# Designing a minibinder against a putative cyclase

The target is a putative cyclase from Anaerofustis. Its binding site is a largely helical surface where acidic side chains lie among hydrophobic ones.

Target sequence: MNIIDLTHAIETDMRVYPGDPEVKVENALIHSKDHCHVDKLIMGTHTGTHIDAPFHFSKSGNNVSDYGVDRFIGRGAVIDVSYKKNNEVIFIDDLEPFGEAILKSDFAVIRTGYDKYINNEEYISHPYLSKEASIYLKDMGIRLVGIDAYSVDSTYNNDNFDAHDILLSNDILIAENLSNLDKLDLYKNYIFHFVPLKIKNGDGSPIRAYAIEV

Starting binder, 94 residues: SARAELRKVQRKIYKAIFKIAPDNRRVRKAIYAVLIEARSEFLEALRKGYSEKEVFRVYFESAKRRLRELAKKANPEDRRKYEKIIEVLEELER

The two are predicted to dock like this:
């Protein structure tokens, strides 16, 4: 069984989406004093590799605790757009080569290759979905969209949030800050696991994201 | 390349789909399926060594044939939308 970890590590002062809560991992108990180690985590619900629930963008939207766990596990089509450059838009014609795989899948997993920039300023300039590309994925029956970037929308120019609006208002989940998508083989099949912490009324949650080769 | 040129053509087709059927998911999804199949035939023709001109002929003829089949079975409103997409395809062929 081949399992690929798609998750960035969480650590104190890691990069966060601009304006989001900062991250602290602090000792509460330590081996030398307390005979055990326990840390306190202080972080936003959209820290690191995470999932967005509809509540993130809609007062009436479902939160992470409203779903059965099976909602976060599914067959995914890997969509390679790693040829995209800074701030380039992902259009429907970029998705269409993967249309047969998308039709057969629960999830669309967008590979930009921008996870390599996680620790530098170029990360904000990731490629992002057009409004029409978001509608295309909705039309095709996709139930979760994953990406190895800050967002499915532009982070550099945040004048609108068309992809979030379209996806989340239609009960389509979003997984962001994925990593290691370059380790996935486009000619193989994967079951993706994007299971959140069961945070009551949660607008989102950090996840341990991974793919299992079928 | 032929594939790069197809993507330019498809961008125009998808733009037209959203203009012609902005609130009809059924029609949009049916057209997506048509275009996916037409692309499959395009790629097969390209693999067989057909010229760039001929692979595009294969693409457009496959797409138009499949749209005409959809139009024959559709209610009058949907039929008009399929026919408008056929017109877009004919314009792009020129």
């Amino acid at each position: 069984m081949n399992i690929i970890d798609l998750t960035h590590a969480i650590e104190t002062d890691m990069r966060v989406y601009p304006g989001d809560p900062e991250v602290k991992v602090e000792n509460a108990l330590i081996h030398s004093k307390d005979h055990c180690h326990v840390d306190k985590l202080i972080m936003g619900t959209h820290t690191g590799t995470h999932i967005d629930a509809p509540f993130h963008f809609s007062k009436s939207g479902n939160n992470v605790s409203d779903y059965g766990v099976d909602r976060f596990i599914g067959r995914g089509a890997v969509i390679d757009v790693s040829y995209k450059k800074n701030n380039e838009v992902i259009f429907i014609d970029d998705l269409e080569p993967f249309g047969e795989a998308i039709l057969k899948s629960d999830f669309a997993v967008i590979r930009t290759g921008y996870d390599k920039y996680i620790n530098n300023e170029e990360y904000i300039s990731h490629p992002y979905l057009s409004k029409e590309a978001s509608i295309y994925l909705k039309d095709m029956g996709i139930r979760l969209v994953g990406i190895d970037a800050y967002s499915v929308d532009s982070t550099y120019n945040n004048d609108n949030f068309d992809a979030h609006d379209i996806l989340l208002s239609n009960d389509i989940l979003i997984a962001e800050n994925l990593s290691n998508l370059d380790k996935l083989d486009l000619y193989k099949n994967y079951i993706f696991h994007f299971v959140p912490l069961k945070i009551k009324n949660g607008d989102g949650s950090p996840i341990r994201a991974y793919a299992i080769e079928v | 390349s032929a594939r790069a040129e197809l993507r330019k053509v498809q961008r125009k087709i998808y733009k037209a789909i959203f203009k012609i059927a902005p609130d009809n998911r059924r029609v949009r999804k049916a057209i997506y399926a048509v275009l996916i199949e037409a692309r499959s035939e395009f790629l097969e023709a390209l693999r067989k060594g057909y010229s760039e001109k001929e692979v595009f002929r294969v693409y457009f003829e496959s797409a138009k044939r499949r749209l005409r089949e959809l139009a024959k079975k559709a209610n009058p409103e949907d039929r008009r939308k399929y026919e408008k997409i056929i017109e877009v395809l004919e314009e792009l062929e020129r």

The binder's first helix lies against target residues including Y83, I92, D93 and D94. Its second reaches Y136, D139 and M140, and both meet E96. All structures and effects on binding here are computed, not measured. Each design mutates the running best, initially the starting binder, and only improvements carry forward.

## 1. R11W

Binder R11, on helix 1, rests against target F91 and forms a salt bridge with D93, close to the like-charged K84. Following R11W, the binder is predicted to bind far less tightly. No reliable bound arrangement emerges. Tryptophan is bulky and cannot pair with aspartate's charge, and either could explain the loss.

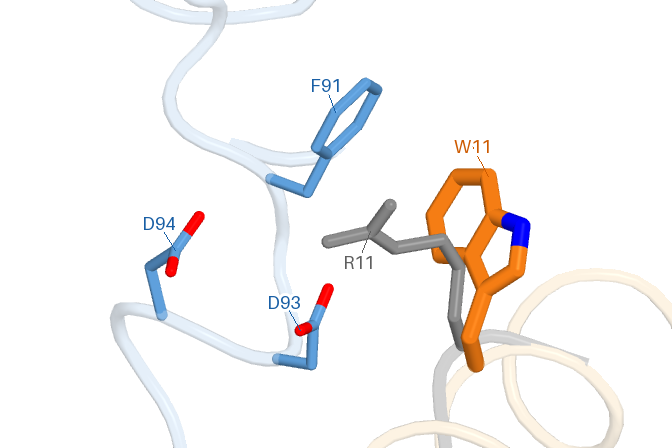
R11W beside target F91, D93 and D94, with the old side chain gray, the new one orange and target residues blue. Dashes in these pictures mark polar contacts in a single prediction; the discussion ignores those that don't recur across predictions.

## 2. Y32R

Binder Y32, on helix 2, lies against target Y136, D139 and M140 and hydrogen-bonds to D139. My expectation is that Y32R greatly weakens binding. The binder can no longer be placed with confidence. Arginine could pair with aspartate, but its flexible chain probably substitutes poorly for a flat ring.

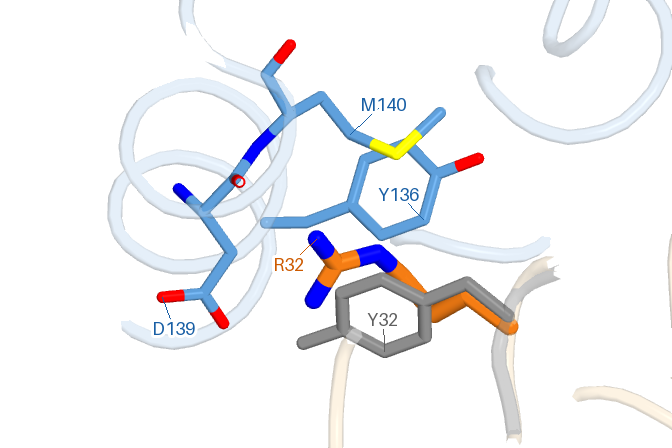
Y32R laid onto the earlier design's pose, with target Y136, D139 and M140.

## 3. F56M

Binder F56, on helix 3, makes no lasting contact with the target. The prediction for F56M reads: probably a better binder, and it becomes the running best. Methionine also stays off the interface, while binder R7 no longer sits near target K84's like charge. The contacts offer no direct explanation for the gain.

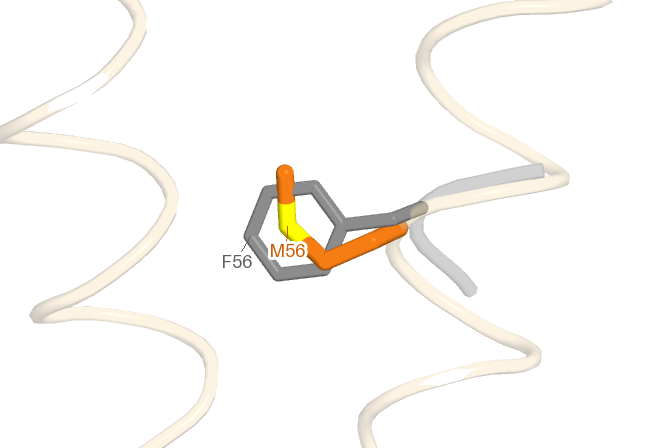
F56M, with no target residue close enough to draw.

## 4. R7H and Y14L

On helix 1, binder R7 hydrogen-bonds to target Y83, touches D93 and forms a salt bridge with D94, while binder Y14 covers target I92 and E96. With both mutations, the binder is expected to hold far less tightly.

H7 hydrogen-bonds to D93 but loses Y83 and D94, and L14 reaches only I92. Binder R25 also loses its salt bridge to target D139. Lost charge and reduced packing may both contribute.

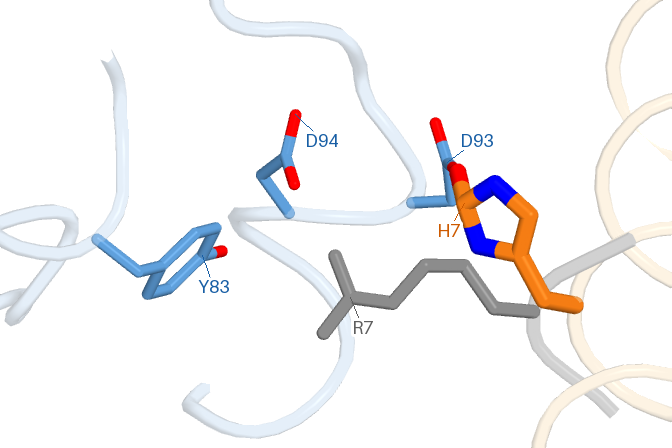
R7H with target Y83, D93 and D94.

## 5. R7L

Here binder R7, with its links to target Y83, D93 and D94, changes alone. I expect R7L to weaken binding sharply. Leucine only grazes D93, which suggests that this acidic patch needs a long, positively charged partner.

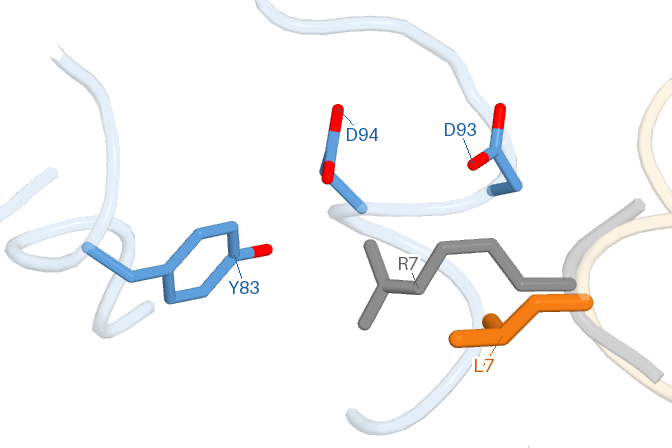
R7L with target Y83, D93 and D94.

## 6. Y32L

Leucine replaces the binder ring that lies across target Y136, D139 and M140. The computed verdict on Y32L: probably a much worse binder. No dependable pose is found, so hydrophobic character alone seems insufficient here.

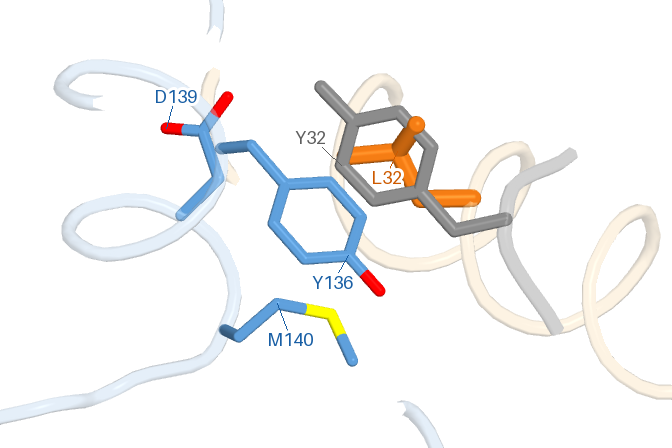
Y32L with target Y136, D139 and M140.

## 7. Y32F

This mutation removes only the hydroxyl of binder Y32, a hydrogen-bond partner of target D139. Following Y32F, predicted binding is weaker, though the drop is smaller than with arginine or leucine.

F32 still contacts Y136, D139 and M140, but the hydrogen bond disappears, as does the one between binder R7 and target Y83. The ring apparently seats the helix, with the hydroxyl adding grip.

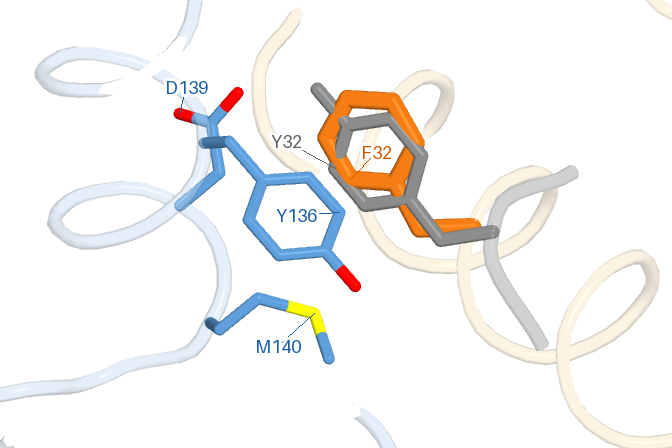
Y32F with target Y136, D139 and M140.

## 8. Q10E and R25Q

Binder Q10, on helix 1, hydrogen-bonds to target E96. Binder R25, on helix 2, holds target D139 through a salt bridge and a hydrogen bond to its backbone. My prediction is that Q10E with R25Q weakens binding greatly.

E10 puts a negative charge beside E96. Q25 touches D139 and hydrogen-bonds to target K138, but forms no salt bridge. Both mutations make the binder more negative against an acidic surface, so either could be responsible.

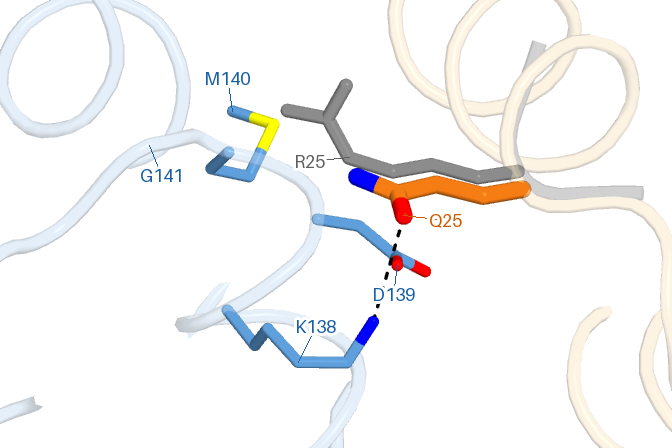
R25Q with target K138, D139, M140 and G141.

## 9. R28H

Binder R28, on helix 2, forms a salt bridge with target D139 despite the nearby positive K138. R28H is modelled as a much poorer binder. Histidine touches and hydrogen-bonds to D139, but the salt bridges from binder positions 28 and 25 both vanish. A mostly neutral side chain seems unable to replace the charge.

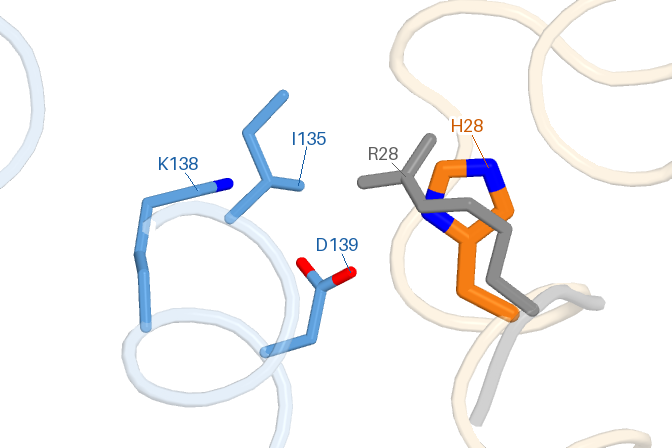
R28H with target I135, K138 and D139.

## 10. Y14F

Binder Y14, which rests on target I92 and E96, loses its hydroxyl. Following Y14F, the binder is predicted to bind far more tightly, and this design becomes the running best.

F14 keeps those contacts. Binder Q10 now also packs against E96, and binder I36 shifts from target E100 to L103. Removing a polar group beside hydrophobic I92 may let the helices settle more favorably.

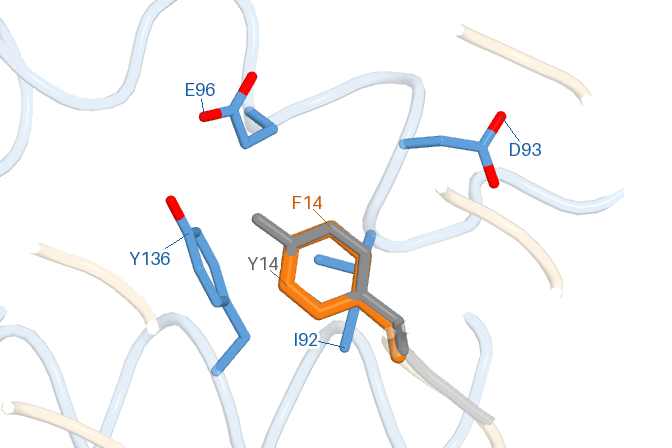
Y14F with target I92, D93, E96 and Y136.

## 11. R39Q

Binder R39, on helix 2, lies along target E96 and P97 and forms a salt bridge with E96. I expect R39Q to weaken binding substantially. Glutamine touches E96 and hydrogen-bonds to its backbone, but loses the salt bridge and P97. Binder Q10's hydrogen bond to E96 also goes. Arginine's charge and reach probably both matter.

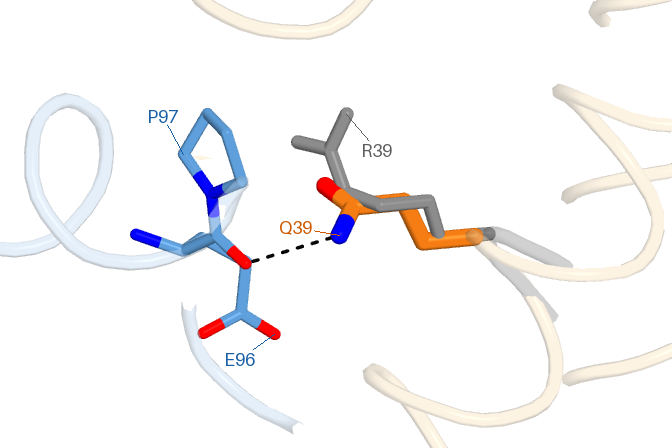
R39Q with target E96 and P97.

## 12. R7K and I36V

Binder R7 now touches target D93 and pairs with D94, while binder I36, on helix 2, sits against target G99 and L103. The forecast for R7K with I36V: probably a far worse binder.

K7 keeps arginine's contacts, and V36 keeps isoleucine's while adding target E100. Elsewhere, binder R11 and K29 lose packing against target D93 and D139, respectively. The local contacts do not explain so large a drop, and neither mutation is tested alone.

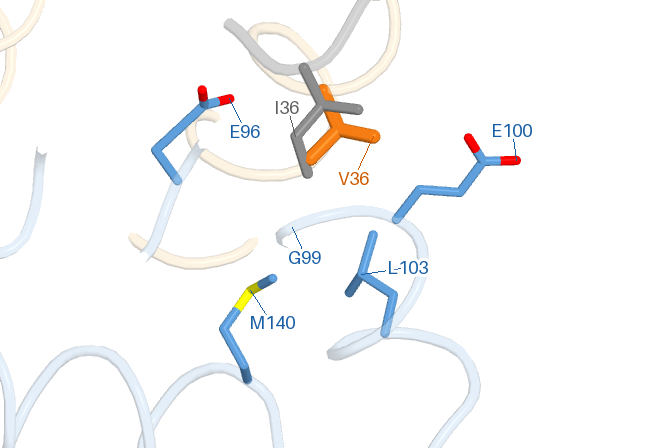
I36V with target E96, G99, E100, L103 and M140.

## 13. R7H and Q10G

Binder R7 pairs with target D94, and binder Q10 touches and hydrogen-bonds to target E96. Following R7H and Q10G, modelled binding is far weaker.

H7 hydrogen-bonds to target D93 and D94 without a salt bridge. G10 leaves E96 and merely brushes D93. Either loss could matter, as could glycine's tendency to destabilize helices.

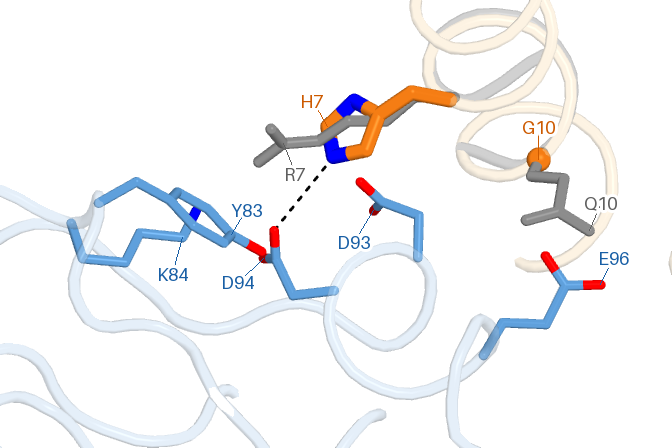
R7H and Q10G with target Y83, K84, D93, D94 and E96.

## 14. K53E

Binder K53, on helix 3, has no persistent target partner. My prediction is that K53E leaves binding about unchanged, so the running best keeps lysine. Glutamate finds no partner either, which probably explains why reversing the charge matters so little.

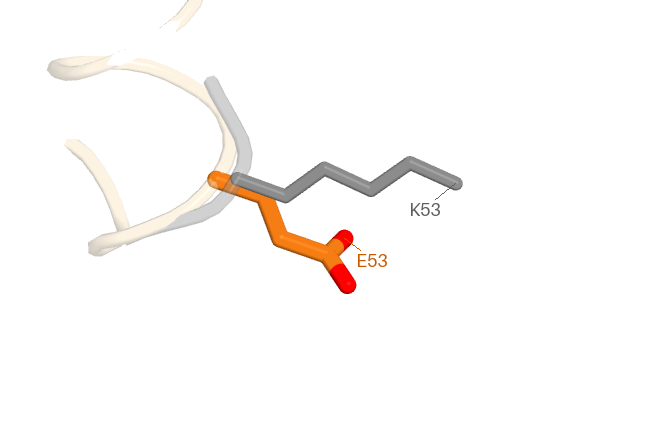
K53E, with no target residue near enough to show.

## 15. R7K and K15E

Binder R7 contacts target D93 and D94, whereas binder K15, also on helix 1, has no stable contact. The computed assessment of R7K with K15E: probably a better binder. Both mutations enter the running best.

K7 forms salt bridges with both D93 and D94 and hydrogen-bonds to target Y83, while E15 stays off the interface. The added interactions may help, but lysine did not make them alongside I36V, so the gain belongs to the pair.

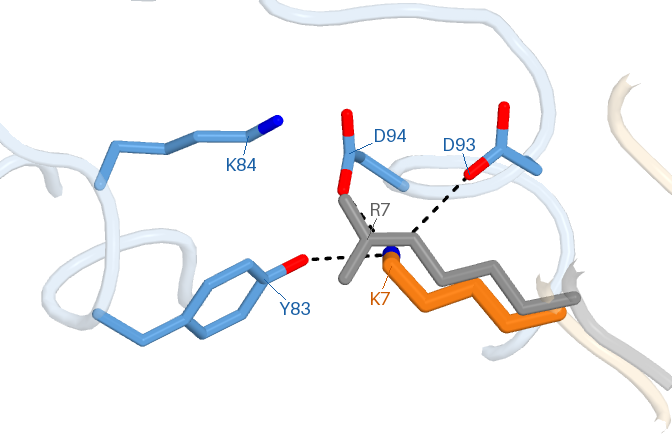
R7K with target Y83, K84, D93 and D94.

## 16. F18I

Binder F18, on helix 1, spans target I92, E132 and I135. I expect F18I to weaken binding greatly. Isoleucine retains E132 and I135 but loses I92, and binder R25 loses a hydrogen bond to the backbone of target K138. The smaller, branched side chain probably cannot cover the whole patch.

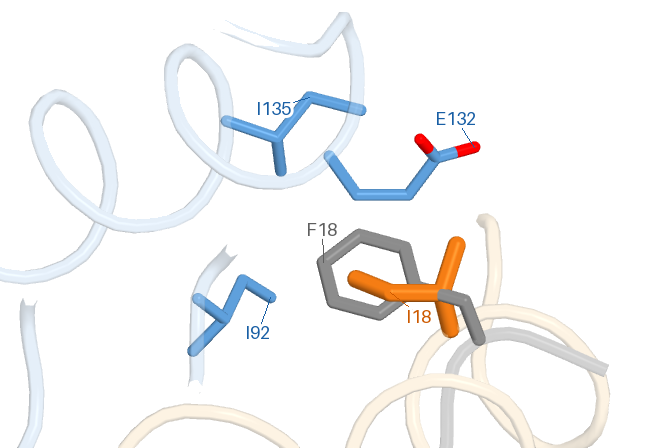
F18I with target I92, E132 and I135.

## What this target wants from a binder

The overall best is design 15, carrying R7K, Y14F, K15E and F56M. It is predicted to bind far better than the starting binder, through a confidently modelled interface.

Final sequence: SARAELKKVQRKIFEAIFKIAPDNRRVRKAIYAVLIEARSEFLEALRKGYSEKEVMRVYFESAKRRLRELAKKANPEDRRKYEKIIEVLEELER

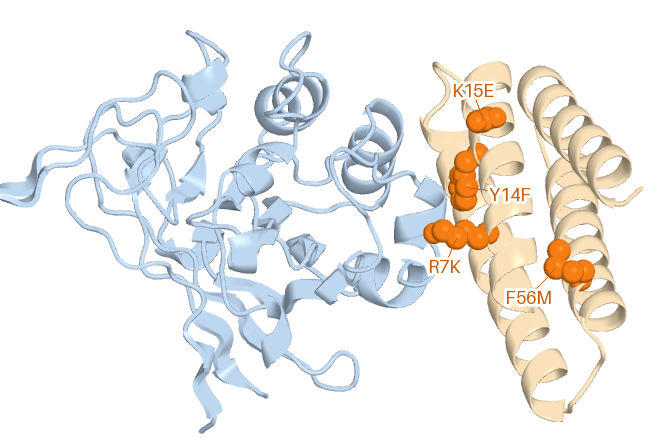
The final complex, with the target pale blue, the binder pale orange and side chains that differ from the start as orange spheres.

The predictions favor long, positive side chains facing the target's acids: binder lysine or arginine at position 7 for D93 and D94, R11 for D93, R25 and R28 for D139, and R39 for E96. Neutral binder Q10 supplies a hydrogen bond to target E96.

They also favor aromatic rings on the hydrophobic patches, with binder F14 and F18 around target I92, and binder Y32 against target Y136 and M140. A hydroxyl is preferred at position 32, where it has a hydrogen-bond partner on the target, and disfavored at 14, where it has none. Binder I36 covers target G99 and L103, although it, like Q10, was changed only in paired mutations.

The predictions argue against trading salt bridges for neutral hydrogen bonds, replacing interface rings with aliphatic side chains and, less certainly, placing an acid beside target E96.